Reshaping a nanobody against the enamine deaminase RidA

The nanobody covered a patch of the bacterial enamine deaminase RidA where a helical segment from early in the chain lay near a helical stretch from much later, with loops around the rim. The surface mixed nonpolar side chains with charged and polar ones. All structures and binding effects described here were computed, and experiments would be needed to confirm them.

Target sequence: MSNIIHKNPKTLFDPTPFAFAHATSTPDHGRYVFISGQSGGQDLKHSLSKDFRTQVQFALRNLETVLKEYDLKPDDVLKITVLIVDHNQEKLAIWTEEMHKTWKNNQFPASTLIPVPRLALNDMMVEVDAIAFMQE

Starting nanobody: QVQLQESGGGSVQAGGSLRLSCVASGSISSIFSMDWYRQAPGKQRELVAGILVLGVTYYGDFVKGRFTISRDNAKNTVYLQMDSLKPEDTAVYYCAALTLSDDGRAYTYWGHGTQVTVSS

Numbering runs sequentially along each chain and follows no antibody scheme. In the starting model, the binder's CDR1 set Phe32 against target Phe18, Leu92, Ala93 and Thr96. CDR2 lay along target Ala93 to Lys101 and reached Thr16, Pro17 and Asn106, while CDR3 met target Phe18 and Gln89. Framework residues Tyr37, Gln44 and Leu47 touched target Asp14, Lys10 and Thr16, respectively. Each step made one or more swaps in the parent sequence, meaning the best nanobody so far, and was judged against it.

The first step, V56R in CDR2, ranked about level with the parent sequence and was not kept. Valine had rested against target Glu97, His100 and Lys101. Arginine preserved those contacts and added a backbone hydrogen bond to Glu97, while binder Ser33 met target Pro17. A positive charge between an acid and a lysine may have met as much repulsion as attraction.

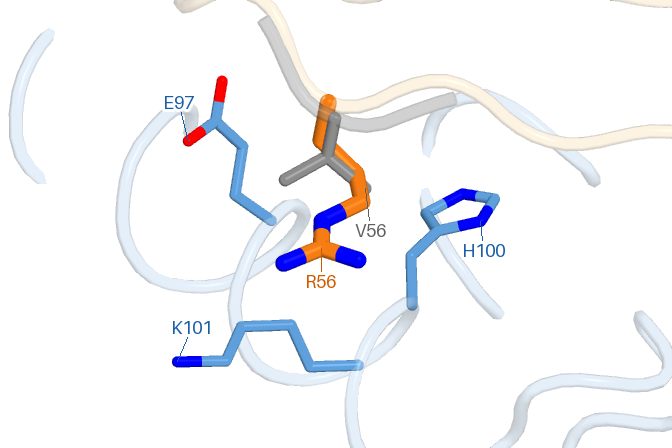
V56R is shown with the old side chain in gray, the new one in orange, and target Glu97, His100 and Lys101 in blue. Dashes in these pictures mark polar contacts in a single prediction; only those that persist from model to model count as bonds in the text.

Swapping L52F, V53T and Y59A together made the design underperform badly in silico. Binder Leu52 had sat among target Pro17, Thr96, Glu97 and His100, Val53 had grazed Ala93 and Glu97, and the Tyr59 backbone had bonded to Asn106. The variant could not be placed reliably, so crowding by the larger phenylalanine was only one possible cause.

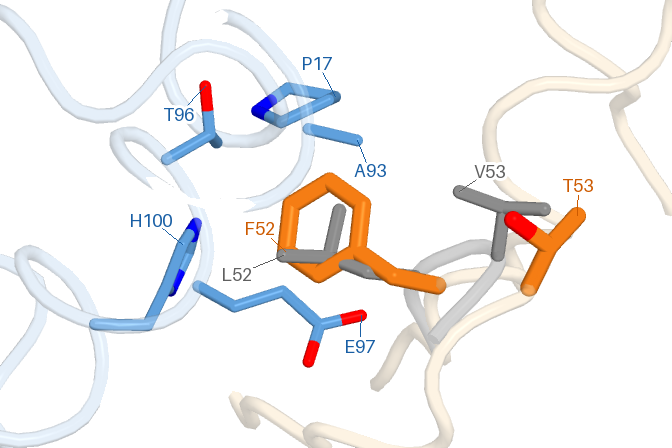
L52F and V53T are laid onto the earlier pose beside target Pro17, Ala93, Thr96, Glu97 and His100.

Y58R with L100N ranked far worse. In the parent sequence, Tyr58 had leaned on target Thr16 and His100, and Leu100 in CDR3 on target Phe18. No dependable binding arrangement emerged. Trading a ring and a nonpolar chain for strongly polar groups plausibly weakened both patches, though either swap could have been responsible.

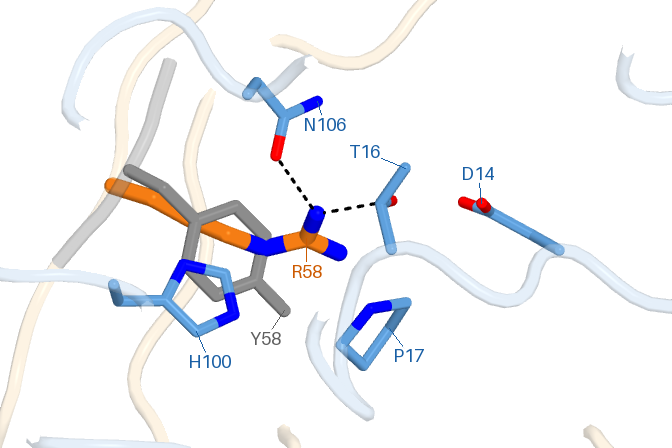
Y58R appears with target Asp14, Thr16, Pro17, His100 and Asn106.

The next step combined V53W, V56M and S101Y, and it underperformed by a wide margin. Binder Val53 and Val56 had both faced target Glu97, and the Ser101 backbone had bonded to target Gln89. All three replacements were larger, which suggested crowding, but the modelled complex was too uncertain to show it.

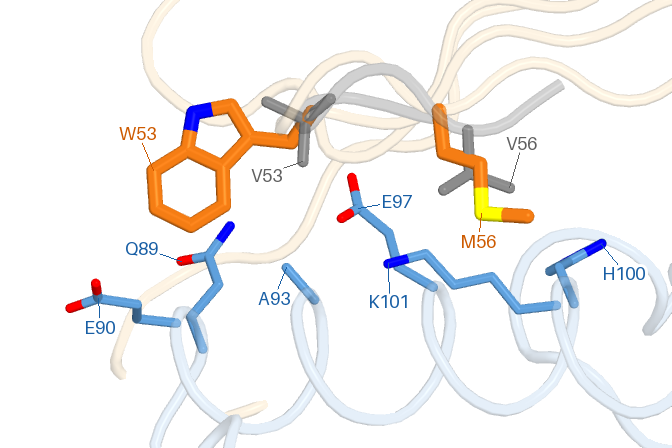
V56M and V53W are drawn with target Gln89, Glu90, Ala93, Glu97, His100 and Lys101.

V56A, S101D and D102E together outperformed the parent sequence in silico, and all three were carried forward. Binder Ala56 gave up valine's contacts with target His100 and Lys101 but stayed against Glu97 and gained a backbone hydrogen bond to it. In CDR3, Asp101 kept the backbone bond to target Gln89, and Glu102 only brushed that residue, as aspartate had. The smaller alanine may have let CDR2 settle closer, although no swap was tested alone.

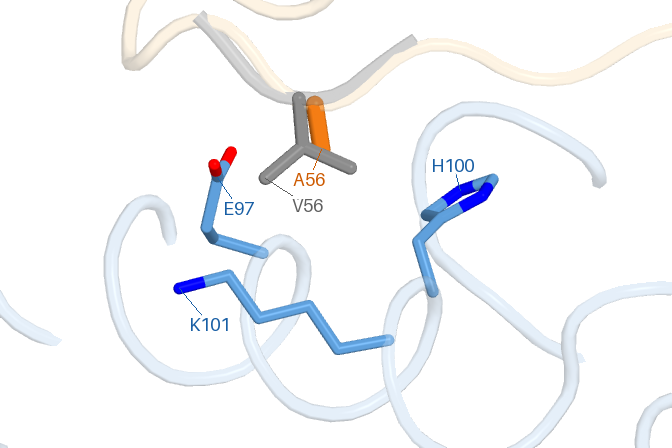
V56A is shown beside target Glu97, His100 and Lys101.

Pairing L52N with A56H gave a far worse ranking. Binder Leu52 had been nestled against target Pro17, Thr96 and His100, and Ala56 against Glu97. The variant's position on RidA was left unresolved. A polar amide may have been a poor substitute for leucine beside a proline ring, or histidine may have fitted badly.

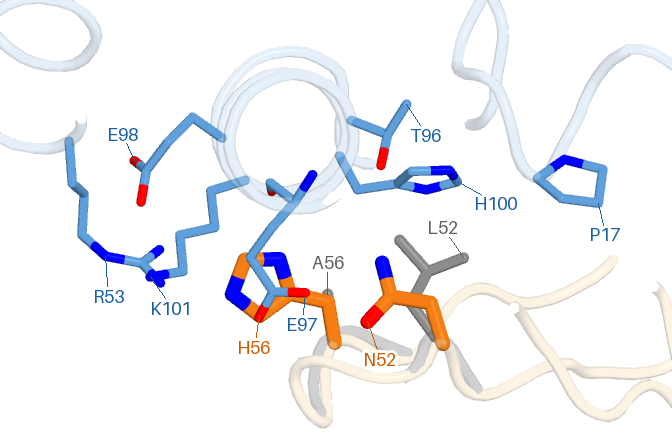
L52N and A56H are overlaid on the earlier pose near target Pro17, Thr96, Glu97, His100 and Lys101.

The single swap Y59I left the ranking essentially unchanged, and tyrosine stayed. Both residues hydrogen-bonded to target Asn106 through the binder's backbone. A main-chain bond can survive a change of side chain, which probably explained the tolerance.

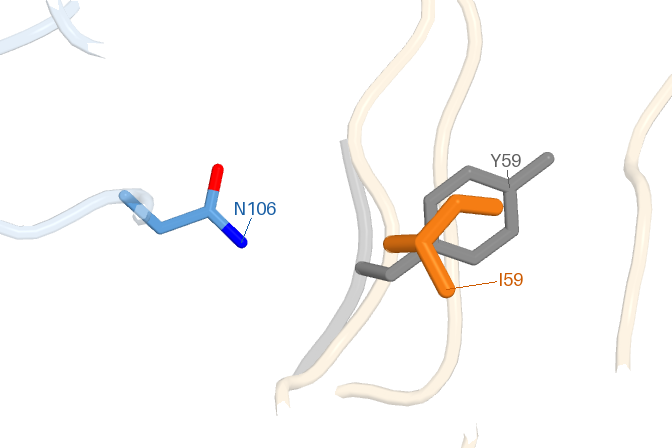
Y59I is drawn next to target Asn106.

With L54I and D103S, the design underperformed severely. Binder Leu54 had lain against target Ala93, Ile94 and Glu97, whereas Asp103 had scarcely reached Gln89. Isoleucine branches closer to the backbone than leucine and may have suited this helical surface less well. Without a trustworthy model of the variant, however, the loss could not be assigned to either swap.

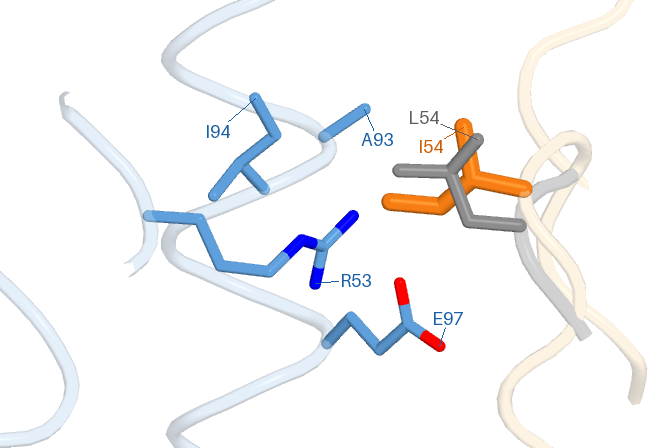
L54I appears with target Arg53, Ala93, Ile94 and Glu97.

G104L, alone in CDR3, ranked better and entered the parent sequence. Glycine had hardly touched target Gln89, while leucine pressed against both His87 and Gln89. The backbone bond to Gln89 shifted from binder Asp101 to Leu100, which also gained contact with target Leu92. This gain belonged to one swap, and it probably came from covering unused surface and reseating the loop.

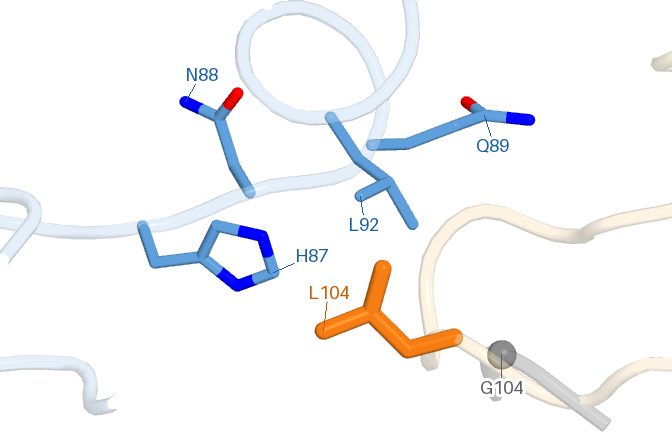
G104L is shown with target His87, Asn88, Gln89 and Leu92.

A step carrying G55K, L98V and L100Y ranked far below its parent sequence. Binder Gly55 had skimmed target Glu97, Leu98 had covered Pro17 and Phe18, and Leu100 had engaged Gln89 and Leu92. No reliable complex was predicted. Valine may have been too short, tyrosine too bulky, or lysine unsuited to a backbone shape that glycine allowed.

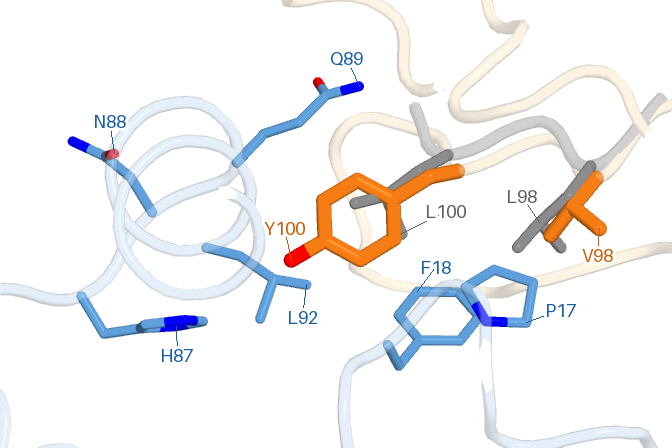
L100Y and L98V are drawn with target Pro17, Phe18, His87, Asn88, Gln89 and Leu92.

L52I plus G55E underperformed heavily in silico. Binder Ile52 kept target Thr96 and touched Glu97, but lost leucine's contacts with Pro17 and His100. Binder Glu55 made only glancing contact with target Glu97, as glycine had, while bringing a like charge near it. Lost packing and repulsion could both have contributed.

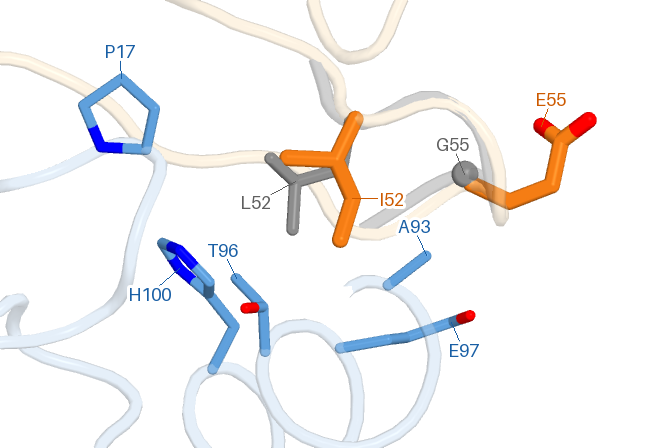
L52I and G55E appear beside target Pro17, Ala93, Thr96, Glu97 and His100.

The combination of L52V, G55E and D101E also ranked far worse. Its placement was uncertain, so the new contacts could not be read. Valine presumably lacked the reach of binder Leu52 toward target Pro17 and His100, and the acid at position 55 again risked repelling target Glu97. Binder Asp101 had by then retained only a faint contact with target Gln89.

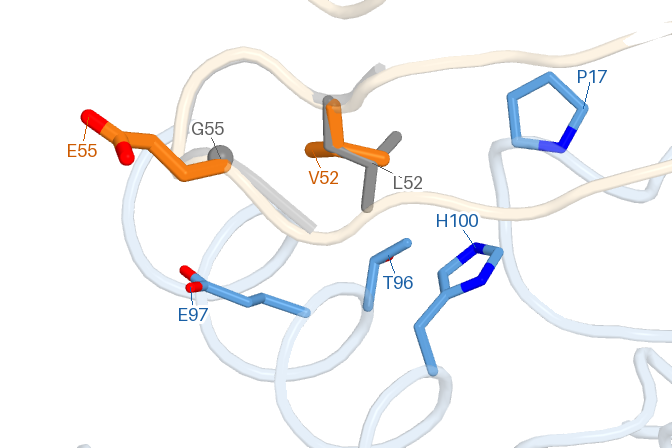
L52V and G55E are laid onto the earlier pose with target Pro17, Thr96, Glu97 and His100.

Y58T and A106P, made together, greatly underperformed the parent sequence. Binder Tyr58 had spanned target Thr16, Pro17 and His100, while Ala106 had just reached Phe18. The prediction settled on no clear arrangement. Threonine may have been too small to replace the ring, and proline may have distorted CDR3.

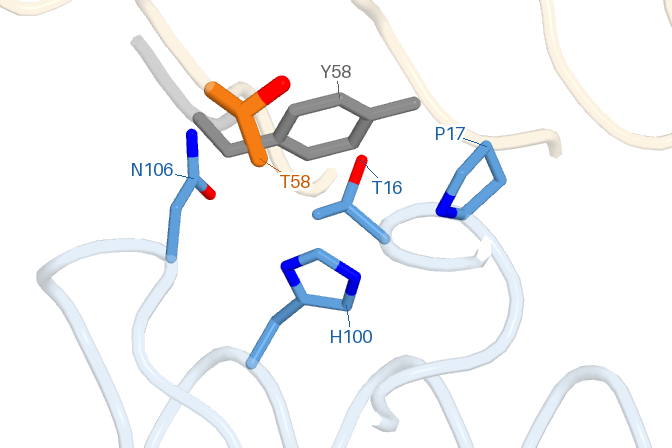
Y58T is shown near target Thr16, Pro17, His100 and Asn106.

Next came L52I, A56V and L104G, which ranked far worse. Two of these swaps restored starting residues, undoing the alanine beside target Glu97 and removing the leucine that covered target His87 and Gln89. The other disturbed binder Leu52 again. Several losses may have added up, but there was no dependable structure in which to check.

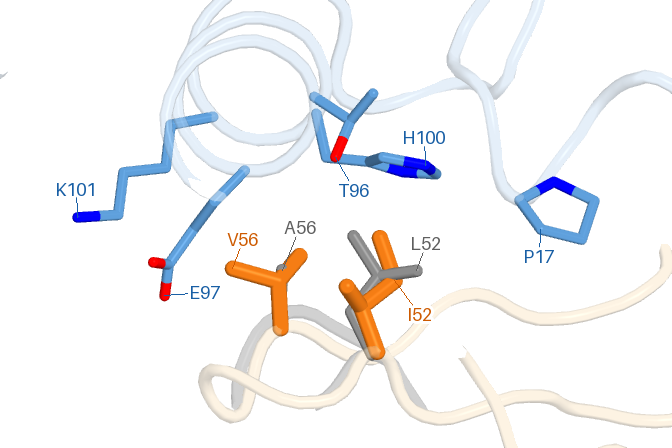
L52I and A56V are drawn with target Pro17, Thr96, Glu97, His100 and Lys101.

Y58N with D101T underperformed by a large margin. Binder Asn58 kept target His100 and met Asn106, but lost tyrosine's contacts with Thr16 and Pro17. Binder Thr101 remained as marginal to target Gln89 as aspartate had been. The contacts therefore pointed to position 58, although the pair did not isolate it.

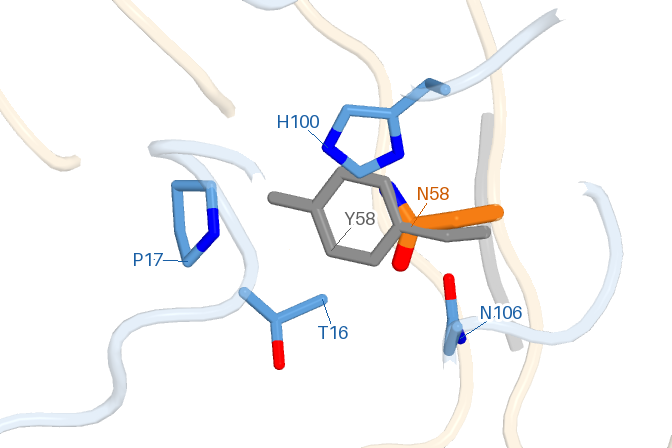
Y58N appears with target Thr16, Pro17, His100 and Asn106.

F32M in CDR1, together with Y59Q, ranked worse. Binder Met32 held on to target Phe18 and Thr96 but no longer reached Leu92 or Ala93, while Gln59 preserved the backbone bond to target Asn106. Since position 59 had already tolerated isoleucine, the likelier cause was the loss of phenylalanine's broad, flat ring from a largely nonpolar patch.

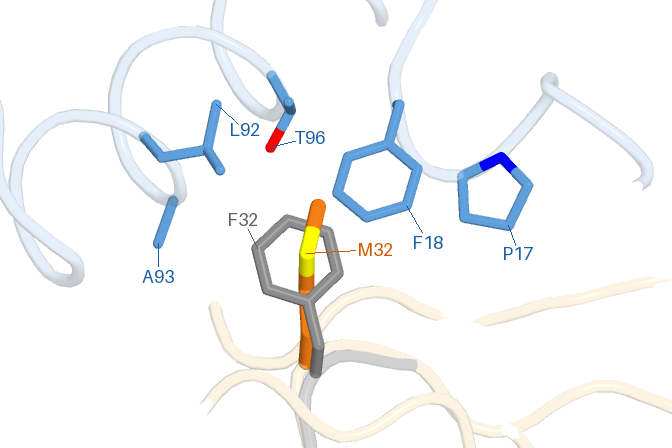
F32M is shown among target Pro17, Phe18, Leu92, Ala93 and Thr96.

On its own, Y58S ranked far worse than the parent sequence. Tyrosine's packing against target Thr16, Pro17 and His100 gave way to slight contact with His100 and Asn106. Serine also carries a hydroxyl, so the ring was probably what mattered. That reading fitted the poor rankings of the variants with arginine, threonine or asparagine here.

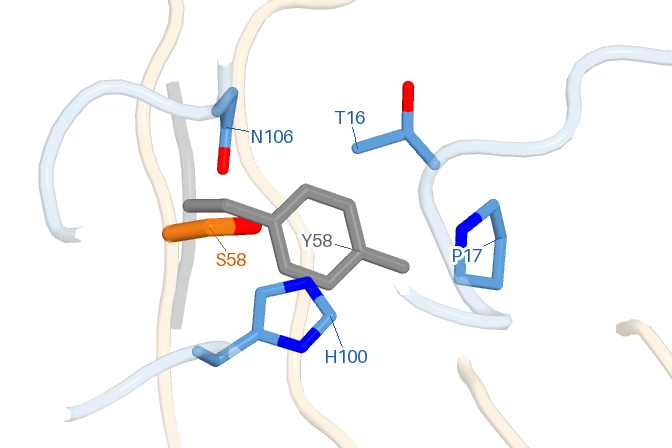
Y58S is drawn beside target Thr16, Pro17, His100 and Asn106.

D35T in CDR1 and A106L in CDR3 strongly outperformed the parent sequence in silico, and both were kept. Binder Leu106 rested on target Phe18, which alanine had only grazed, and binder Phe32 gained contact with target Pro17. Binder Thr35 stayed at the fringe of Pro17, like the aspartate before it. Covering an aromatic ring and removing a charge beside a nonpolar patch could each have helped, and the step did not separate them.

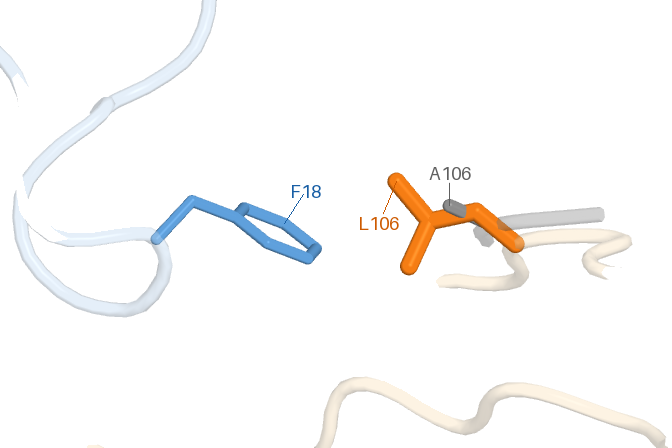
A106L is shown with target Phe18.

That variant was the best overall, and it ranked far better than the starting nanobody, with a confidently predicted interface. It carried D35T, V56A, S101D, D102E, G104L and A106L.

Final nanobody: QVQLQESGGGSVQAGGSLRLSCVASGSISSIFSMTWYRQAPGKQRELVAGILVLGATYYGDFVKGRFTISRDNAKNTVYLQMDSLKPEDTAVYYCAALTLDEDLRLYTYWGHGTQVTVSS

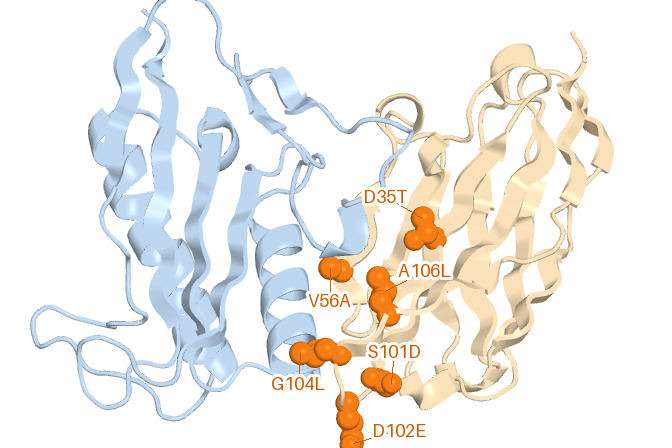
The whole final complex shows the target in pale blue, the binder in pale orange, and the side chains that differ from the start as orange spheres.

The predictions favored a binder that bridged RidA's two helical surfaces with aromatic and nonpolar side chains. That meant phenylalanine at binder position 32 against target Pro17, Phe18, Leu92, Ala93 and Thr96, leucine at 52 against Pro17, Thr96 and His100, and tyrosine at 58 against Thr16, Pro17 and His100. They also favored extending CDR3's coverage with leucine at 104, toward target His87 and Gln89, and leucine at 106, toward target Phe18, the latter tested only alongside threonine at 35. Binder leucines 54, 98 and 100 appeared worth keeping, although they were changed only in combinations.

Positions that bonded through the backbone allowed more freedom: binder position 56 accepted alanine or arginine beside target Glu97, and 59 accepted isoleucine beside target Asn106. The predictions disfavored every variant that lost the ring at binder position 32 or 58, replaced Leu52 even with a close relative, or put a charged side chain in place of Gly55.